Student: The target is an iron-sulfur cluster assembly accessory protein from an Elusimicrobiota bacterium, possibly just one domain of it.

Its sequence is MPNLFDVTDRAAARARQLLSGRGPDAALRVRVIPGGCSGLSYALAPLDGPAPAGDQRVESNGLAVYVERQSLLYLAGTTLDYESNIFASRFTFKNPNAAEACSCGESFAPRAGLPTDNVRPTPCKK

The starting binder, an 89-residue minibinder, is SEARRFINRLYNILDDTLDILKELIEKGVSEEEFEDYFRAGKNAVRTLKRFVKEVSEKEYEKFKKYAKKVEKRMEELREEYLRLLRERN

Here is the predicted structure of the unmutated complex.
């Protein structure tokens, strides 16, 4: 059975650490919001309280993840991973629908139906 | 069944795409924001069709036909948006 949103072993392990002590309803919430170099970015956070109406709940690797209603089209088929190196440790998104990743690694442009229209860069802002 | 429930979720996502496009028109979002969402919706339709085929080849042709209707409605909404955008200028 395919999953709308997948979580790797590394990401699940890290997420469980961050969710530790939050009780039986502990989950992550993911959204796509305006911002970043490509005009859109990912927002990932623990879910505090009940999930908003319309969110899609998926379970992957023993982790409950709620995907914001408006964001689901951007995120369908995406895999959440966790990468760590000597400079930083962070969650990363492997999104098959992204045409190009921003240099900061937190934004993307939606893939267009034509190759020449698949990138809409936006200046990176603080 | 589990497969039926999964496929029904995919139908709901398609319907929701149309509702969100209508909401974006009502809000008067920028052309860039509308076109970004429209393109994401077109890409997602391909992904959703693949998911249905993986789960049930029997249901795939039915879903594909419905998705074609949704894409046609998406194009109609895009035309409406562009028309309203021109009228504001």
């Amino acid at each position: 059975m395919p999953n709308l949103f997948d979580v790797t072993d590394r990401a699940a392990a890290r997420a469980r650490q961050l969710l530790s002590g939050r009780g039986p309803d502990a989950a992550l919430r993911v959204r796509v919001i305006p911002g970043g170099c490509s005009g859109l970015s990912y927002a990932l956070a623990p879910l505090d309280g009940p999930a908003p109406a319309g969110d899609q709940r998926v379970e992957s690797n023993g982790l409950a993840v709620y995907v914001e209603r408006q964001s689901l089209l951007y995120l369908a088929g995406t895999t959440l991973d966790y990468e760590s190196n000597i400079f930083a440790s962070r969650f990363t998104f492997k999104n098959p629908n992204a045409a190009e990743a921003c240099s900061c690694g937190e934004s993307f442009a939606p893939r267009a139906g034509l190759p020449t229209d698949n990138v809409r860069p936006t200046p990176c802002k603080k | 069944s589990e497969a039926r429930r999964f496929i029904n979720r995919l139908y709901n996502i398609l319907d929701d795409t149309l509702d969100i496009l209508k909401e974006l028109i009502e809000k008067g979002v920028s052309e860039e924001e509308f076109e970004d969402y429209f393109r994401a919706g077109k890409n997602a339709v391909r992904t959703l069709k693949r998911f249905v085929k993986e789960v049930s080849e029997k249901e795939y042709e039915k879903f594909k036909k419905y998705a074609k209707k949704v894409e046609k409605r998406m194009e109609e909404l895009r035309e409406e948006y562009l028309r309203l955008l021109r009228e504001r200028n």

What does the site look like?

Tutor: The binder's first two helices cover the target's N-terminal loop (M1, P2, L4), a strand bearing Q56 and R57, and a helix presenting R69, Q70, L72, L73 and Y74, with N97 on a nearby loop. Every structure and binding outcome here comes from a model, and none is a measurement. We compare each design with the reference, the best so far, beginning with the starting binder.

Student: What does N43Y/V55S do? In binder helix 2, N43 grazes target N97, and V55 rests on target M1 and P2.

Tutor: Predicted binding is weaker, and the binder has no reliable placement. Serine may give up useful nonpolar contact, or tyrosine may be too bulky, but the pair cannot tell us which.

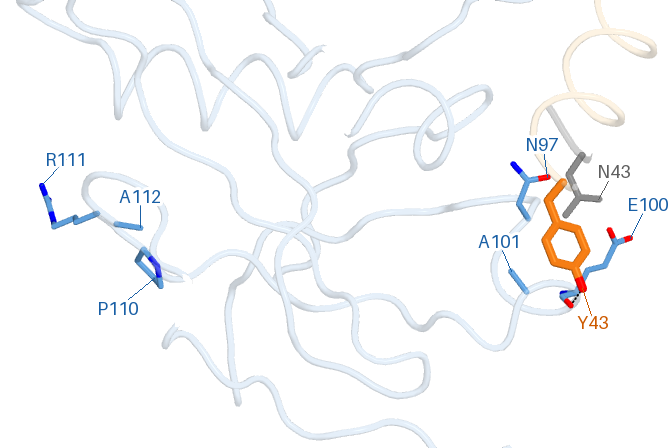
N43Y near target N97, E100 and R111, with the old side chain gray, the new one orange and target residues blue. Throughout, dashed lines are the polar contacts of just the one model drawn; only those that persist from model to model count as bonds in the text.

Student: And K68E? Binder K68 is in helix 3, with no steady target contact.

Tutor: Predicted binding is about the same. Glutamate makes no lasting contact either, so this position is probably too remote for a charge reversal to matter. The reference stays.

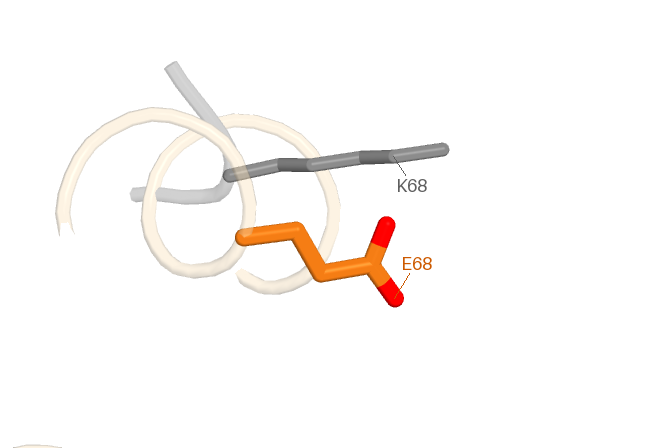
K68E, with no target residue close enough to draw.

Student: What about L10G, where the helix 1 leucine only brushes target L4?

Tutor: It gives weaker predicted binding and an uncertain pose. Glycine removes the side chain and favors helices poorly, so the cost may lie in the binder's own fold.

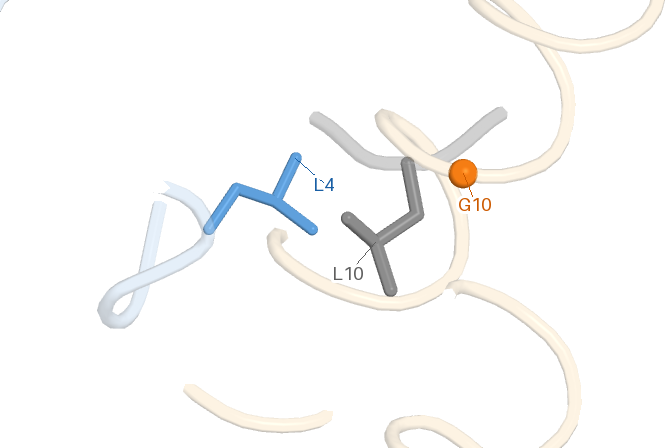
L10G beside target L4.

Student: Binder F51, in helix 2, lies against target P2, L4 and G77. How does F51W fare?

Tutor: Binding is predicted to be weaker, with no dependable arrangement of the complex. Tryptophan is also aromatic, but its larger ring system may not fit between those loops.

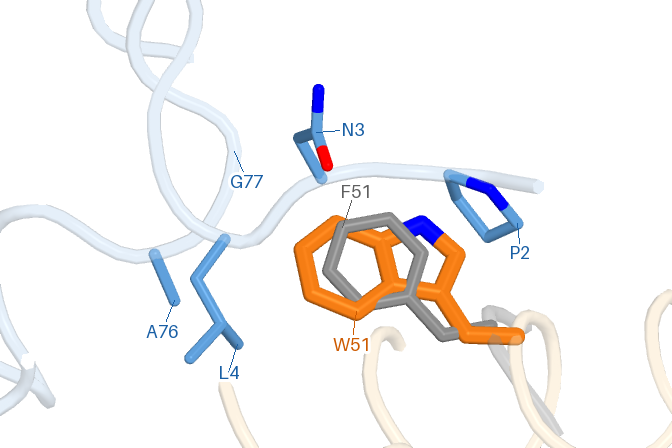
F51W among target P2, N3, L4, A76 and G77.

Student: Now R46N/T47S, in helix 2. Binder R46 has no regular partner on the target, while T47 hydrogen-bonds to target N97.

Tutor: Predicted binding comes out weaker, and the model cannot settle on a pose. Serine keeps the hydroxyl but loses a methyl group, while asparagine is shorter than arginine and less suited to helices. Either could matter.

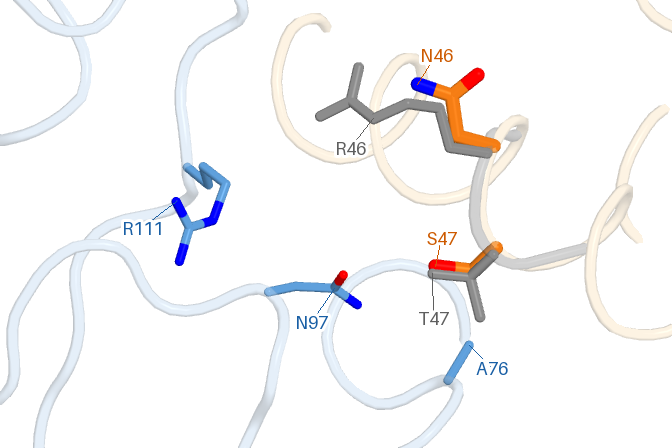
R46N/T47S laid onto the reference pose, near target A76, N97 and R111.

Student: What happens with A3I? That alanine, early in helix 1, just reaches target M1.

Tutor: Predicted binding is essentially unchanged. The pose moves, but isoleucine still only skims M1, so the extra bulk seems to find little use. We keep the starting reference.

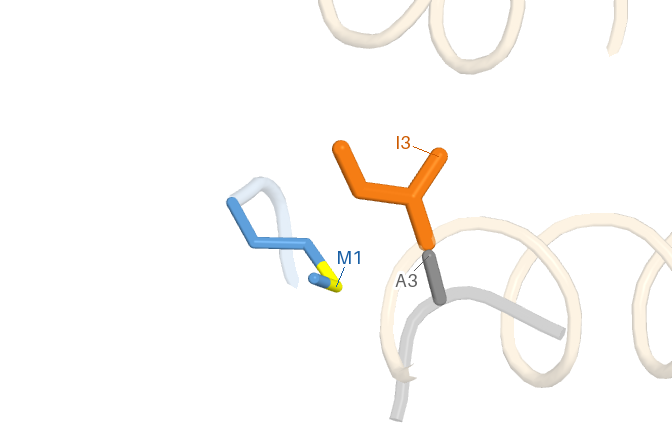
A3I beside target M1.

Student: Consider K22R/R39Q, in helices 1 and 2 respectively. Neither old residue touches the target consistently.

Tutor: Predicted binding is much stronger, and this design becomes the reference. Neither new residue makes steady contact, but the pose shifts and binder A40 now packs against target L73. Position 39 lies near target R111 and R120, so removing its positive charge may ease repulsion. That is an inference, and neither swap can take the credit alone.

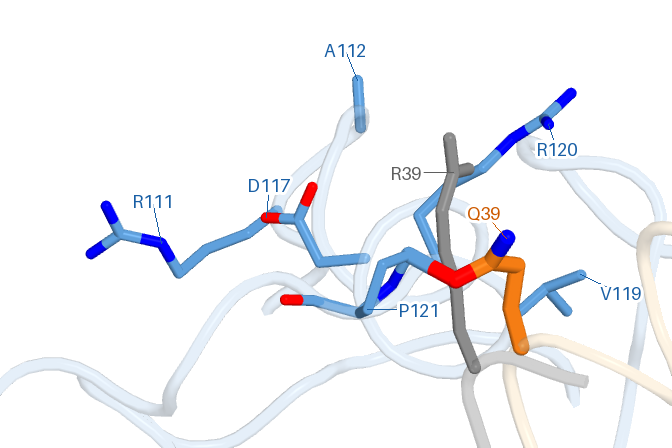
R39Q near target R111, D117, V119 and R120.

Student: What does F51W do on this reference, where the phenylalanine meets target P2, N3 and L4?

Tutor: Here predicted binding is far weaker, and the placement is again unreliable. The same direction in both backgrounds suggests limited room at this position.

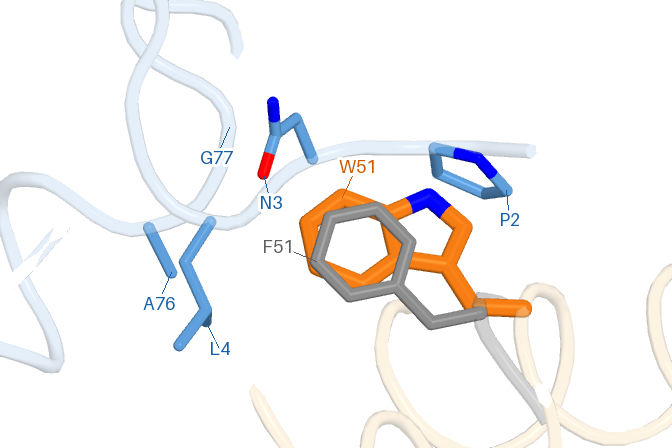
F51W beside target P2, N3, L4, A76 and G77.

Student: How about D19N? Binder D19, in helix 1, has only a glancing contact with target R69.

Tutor: The prediction is stronger binding, so D19N is carried forward. Asparagine remains on the fringe of R69, while binder T47 gains packing against target A76. These contacts don't readily explain why losing a negative charge near an arginine helps.

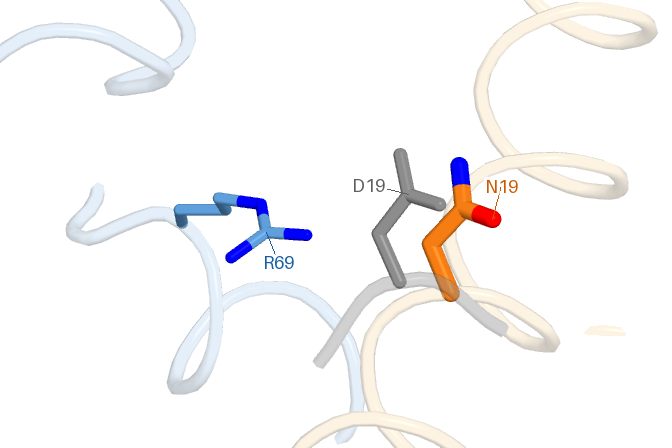
D19N beside target R69.

Student: Take N19Y/Y37E. Binder N19 grazes target R69, and Y37, in helix 2, leans on target Q70 and Y74.

Tutor: Binding is expected to be much weaker, and no trustworthy pose emerges. Glutamate may put a charge where nonpolar packing is needed, though the bulky tyrosine at 19 could also be responsible.

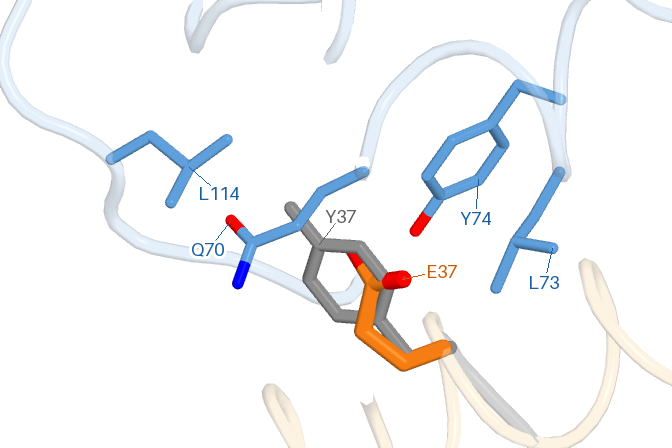
Y37E laid onto the reference pose, near target Q70, L73, Y74 and L114.

Student: And A3I/F51T? Binder A3 brushes target M1, while F51 covers target P2, N3 and L4.

Tutor: Predicted binding is far weaker, with the binder's position left in doubt. A3I alone was neutral on the earlier reference, so suspicion falls on F51T. Small, polar threonine probably leaves that patch uncovered. Together with the tryptophan results, this suggests phenylalanine is about the size that fits.

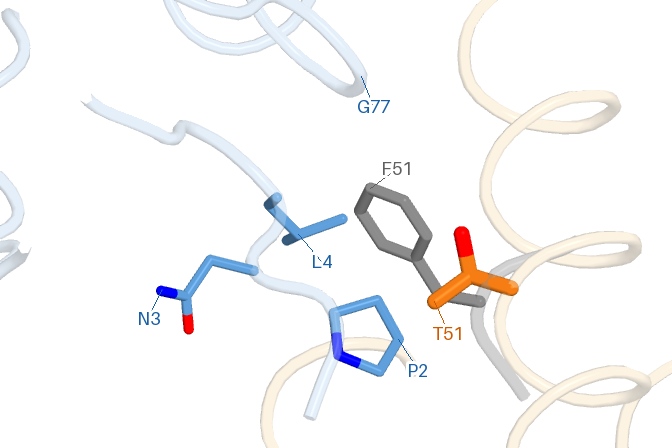
F51T near target P2, N3, L4 and G77.

Student: In E23Q/N43Y, the helix 1 glutamate starts with a salt bridge to target R69, and binder N43 sits against target N97. What follows?

Tutor: Much weaker predicted binding. Q23 has no steady target contact, Y43 still meets N97, and the pose shifts. Binder I13, I20 and D36 gain packing on target L73, Y74 and G39, respectively. However, binder R9 loses its hydrogen bond to the target R57 backbone, I20 leaves R69, and A40 leaves L73. The lost salt bridge is a plausible cause, but N43Y also appeared in an earlier design with weaker predicted binding.

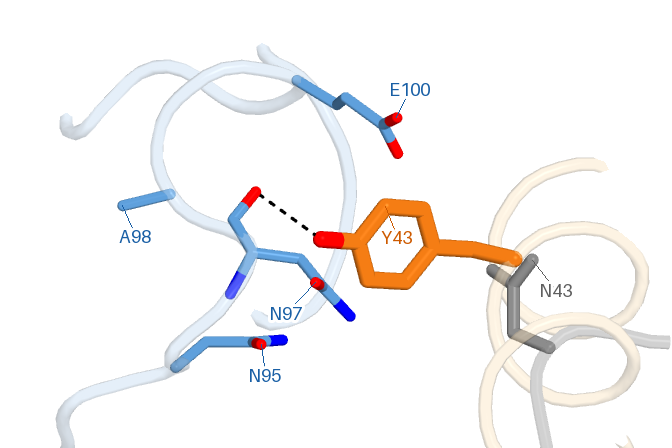
N43Y near target N95, N97, A98 and E100.

Student: What of D16N/E33M? Binder D16, in helix 1, also pairs with target R69, while E33, in helix 2, has no stable contact there or elsewhere on the target.

Tutor: This pair makes predicted binding far weaker and leaves the pose unresolved. Asparagine keeps aspartate's shape without its charge, so losing the salt bridge is the likelier explanation, although E33M cannot be excluded.

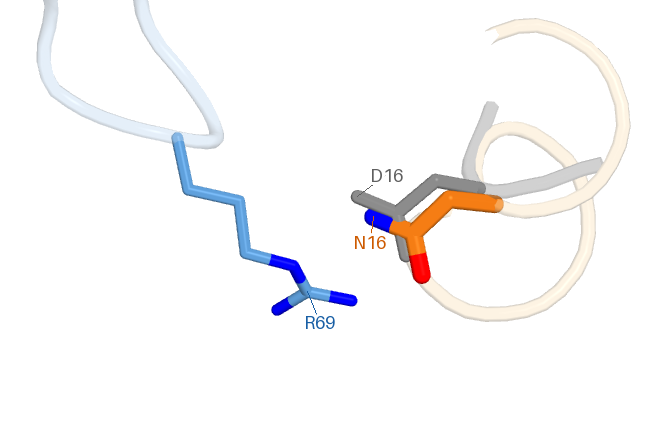
D16N laid onto the reference pose, beside target R69.

Student: Binder R9, in helix 1, packs against target L4 and hydrogen-bonds to Q56 and the R57 backbone. What does R9M give?

Tutor: Predicted binding becomes much weaker. Methionine lies against L4 and Q56, but the hydrogen bonds are gone. Binder A40 also loses target L73, and F51 loses target N3. Arginine's polar tip apparently anchors the helix in a way that packing alone cannot.

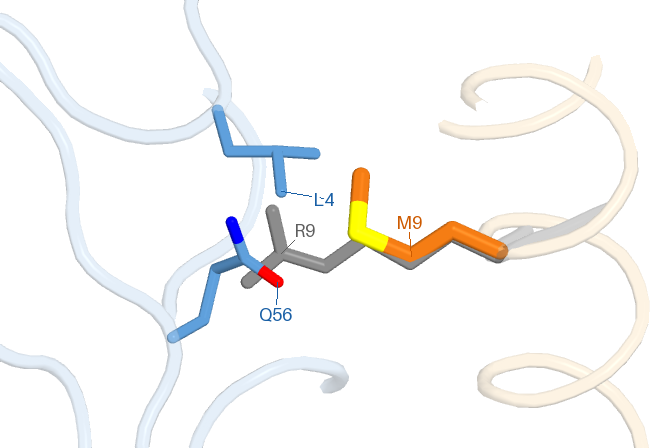
R9M near target L4 and Q56, with the old binder laid onto the new pose.

Student: What about G41A/E54M, in helix 2? Binder G41 lightly touches target L73, and E54 does the same to target P2.

Tutor: The model predicts far weaker binding. A41 still only grazes L73, and M54 actually packs onto P2, so the contacts don't account for the loss. Added contact is no guarantee of a better design.

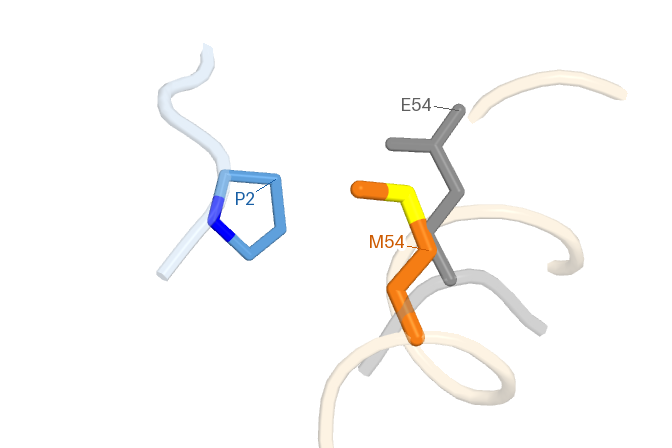
E54M beside target P2.

Student: How does Y37L do, replacing the binder tyrosine that rests on target Q70 and Y74?

Tutor: Predicted binding is stronger, and this becomes the reference. Leucine keeps the same partners, so the contacts alone don't show why. A compact, nonpolar side chain that favors helices may sit better there, which would also fit the result for the design containing Y37E.

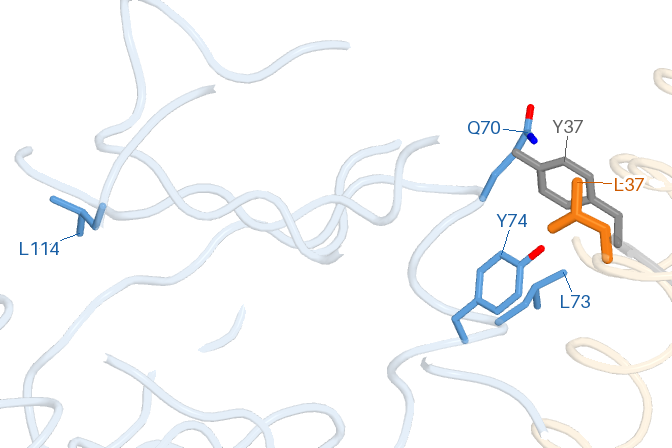
Y37L near target Q70, L73, Y74 and L114.

Student: And F6I/D36S? Binder F6, in helix 1, covers target M1 and P2, and D36, in helix 2, forms a salt bridge with target R120.

Tutor: Predicted binding is much weaker, without a credible pose. Isoleucine lacks the flat ring and serine lacks the charge, so either swap could cost a useful contact.

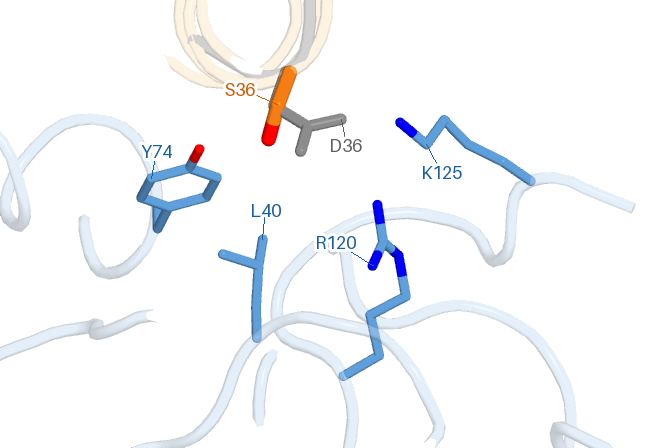
D36S laid onto the reference pose, near target L40, Y74, R120 and K125.

Student: Which design is best overall?

Tutor: The one carrying D19N/K22R/Y37L/R39Q. Its predicted binding is far stronger than the starting binder's, and its interface is modelled with confidence.

Its sequence is SEARRFINRLYNILDDTLNILRELIEKGVSEEEFEDLFQAGKNAVRTLKRFVKEVSEKEYEKFKKYAKKVEKRMEELREEYLRLLRERN

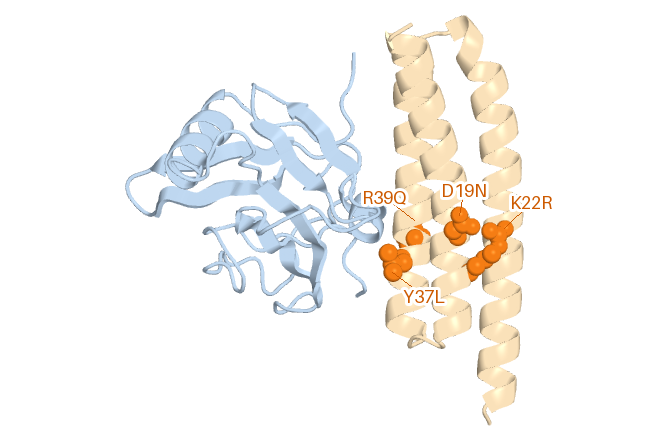
The final complex, with the target pale blue, the binder pale orange and side chains that differ from the start as orange spheres.

Student: So what does this target want from a binder?

Tutor: The predictions favor nonpolar cover for the target's N-terminal loop, from binder F6, F51 and V55, and for its helix around L72, L73 and Y74, from I13, T17, I20, L37, A40 and A44. Single swaps support phenylalanine at 51, leucine over tyrosine at 37, and arginine at 9 to hydrogen-bond with target Q56 and R57.

Around that core, the favored design sets acidic side chains against the target's basic ones: D16 and E23 with R69, D36 with R120, and E32 with K125. Binder N43 and R46 meet target N97, and T47 meets A76. Evidence for these positions comes only from paired swaps or the modelled structure. The predictions also favor asparagine over aspartate at 19, and R22 with Q39 as a pair.

They argue against tryptophan at 51, methionine at 9 and glycine at 10. More tentatively, they advise avoiding a small polar residue at 51, a negative charge at 37, tyrosine at 43, the G41A/E54M pair, and neutralizing the acids that form salt bridges.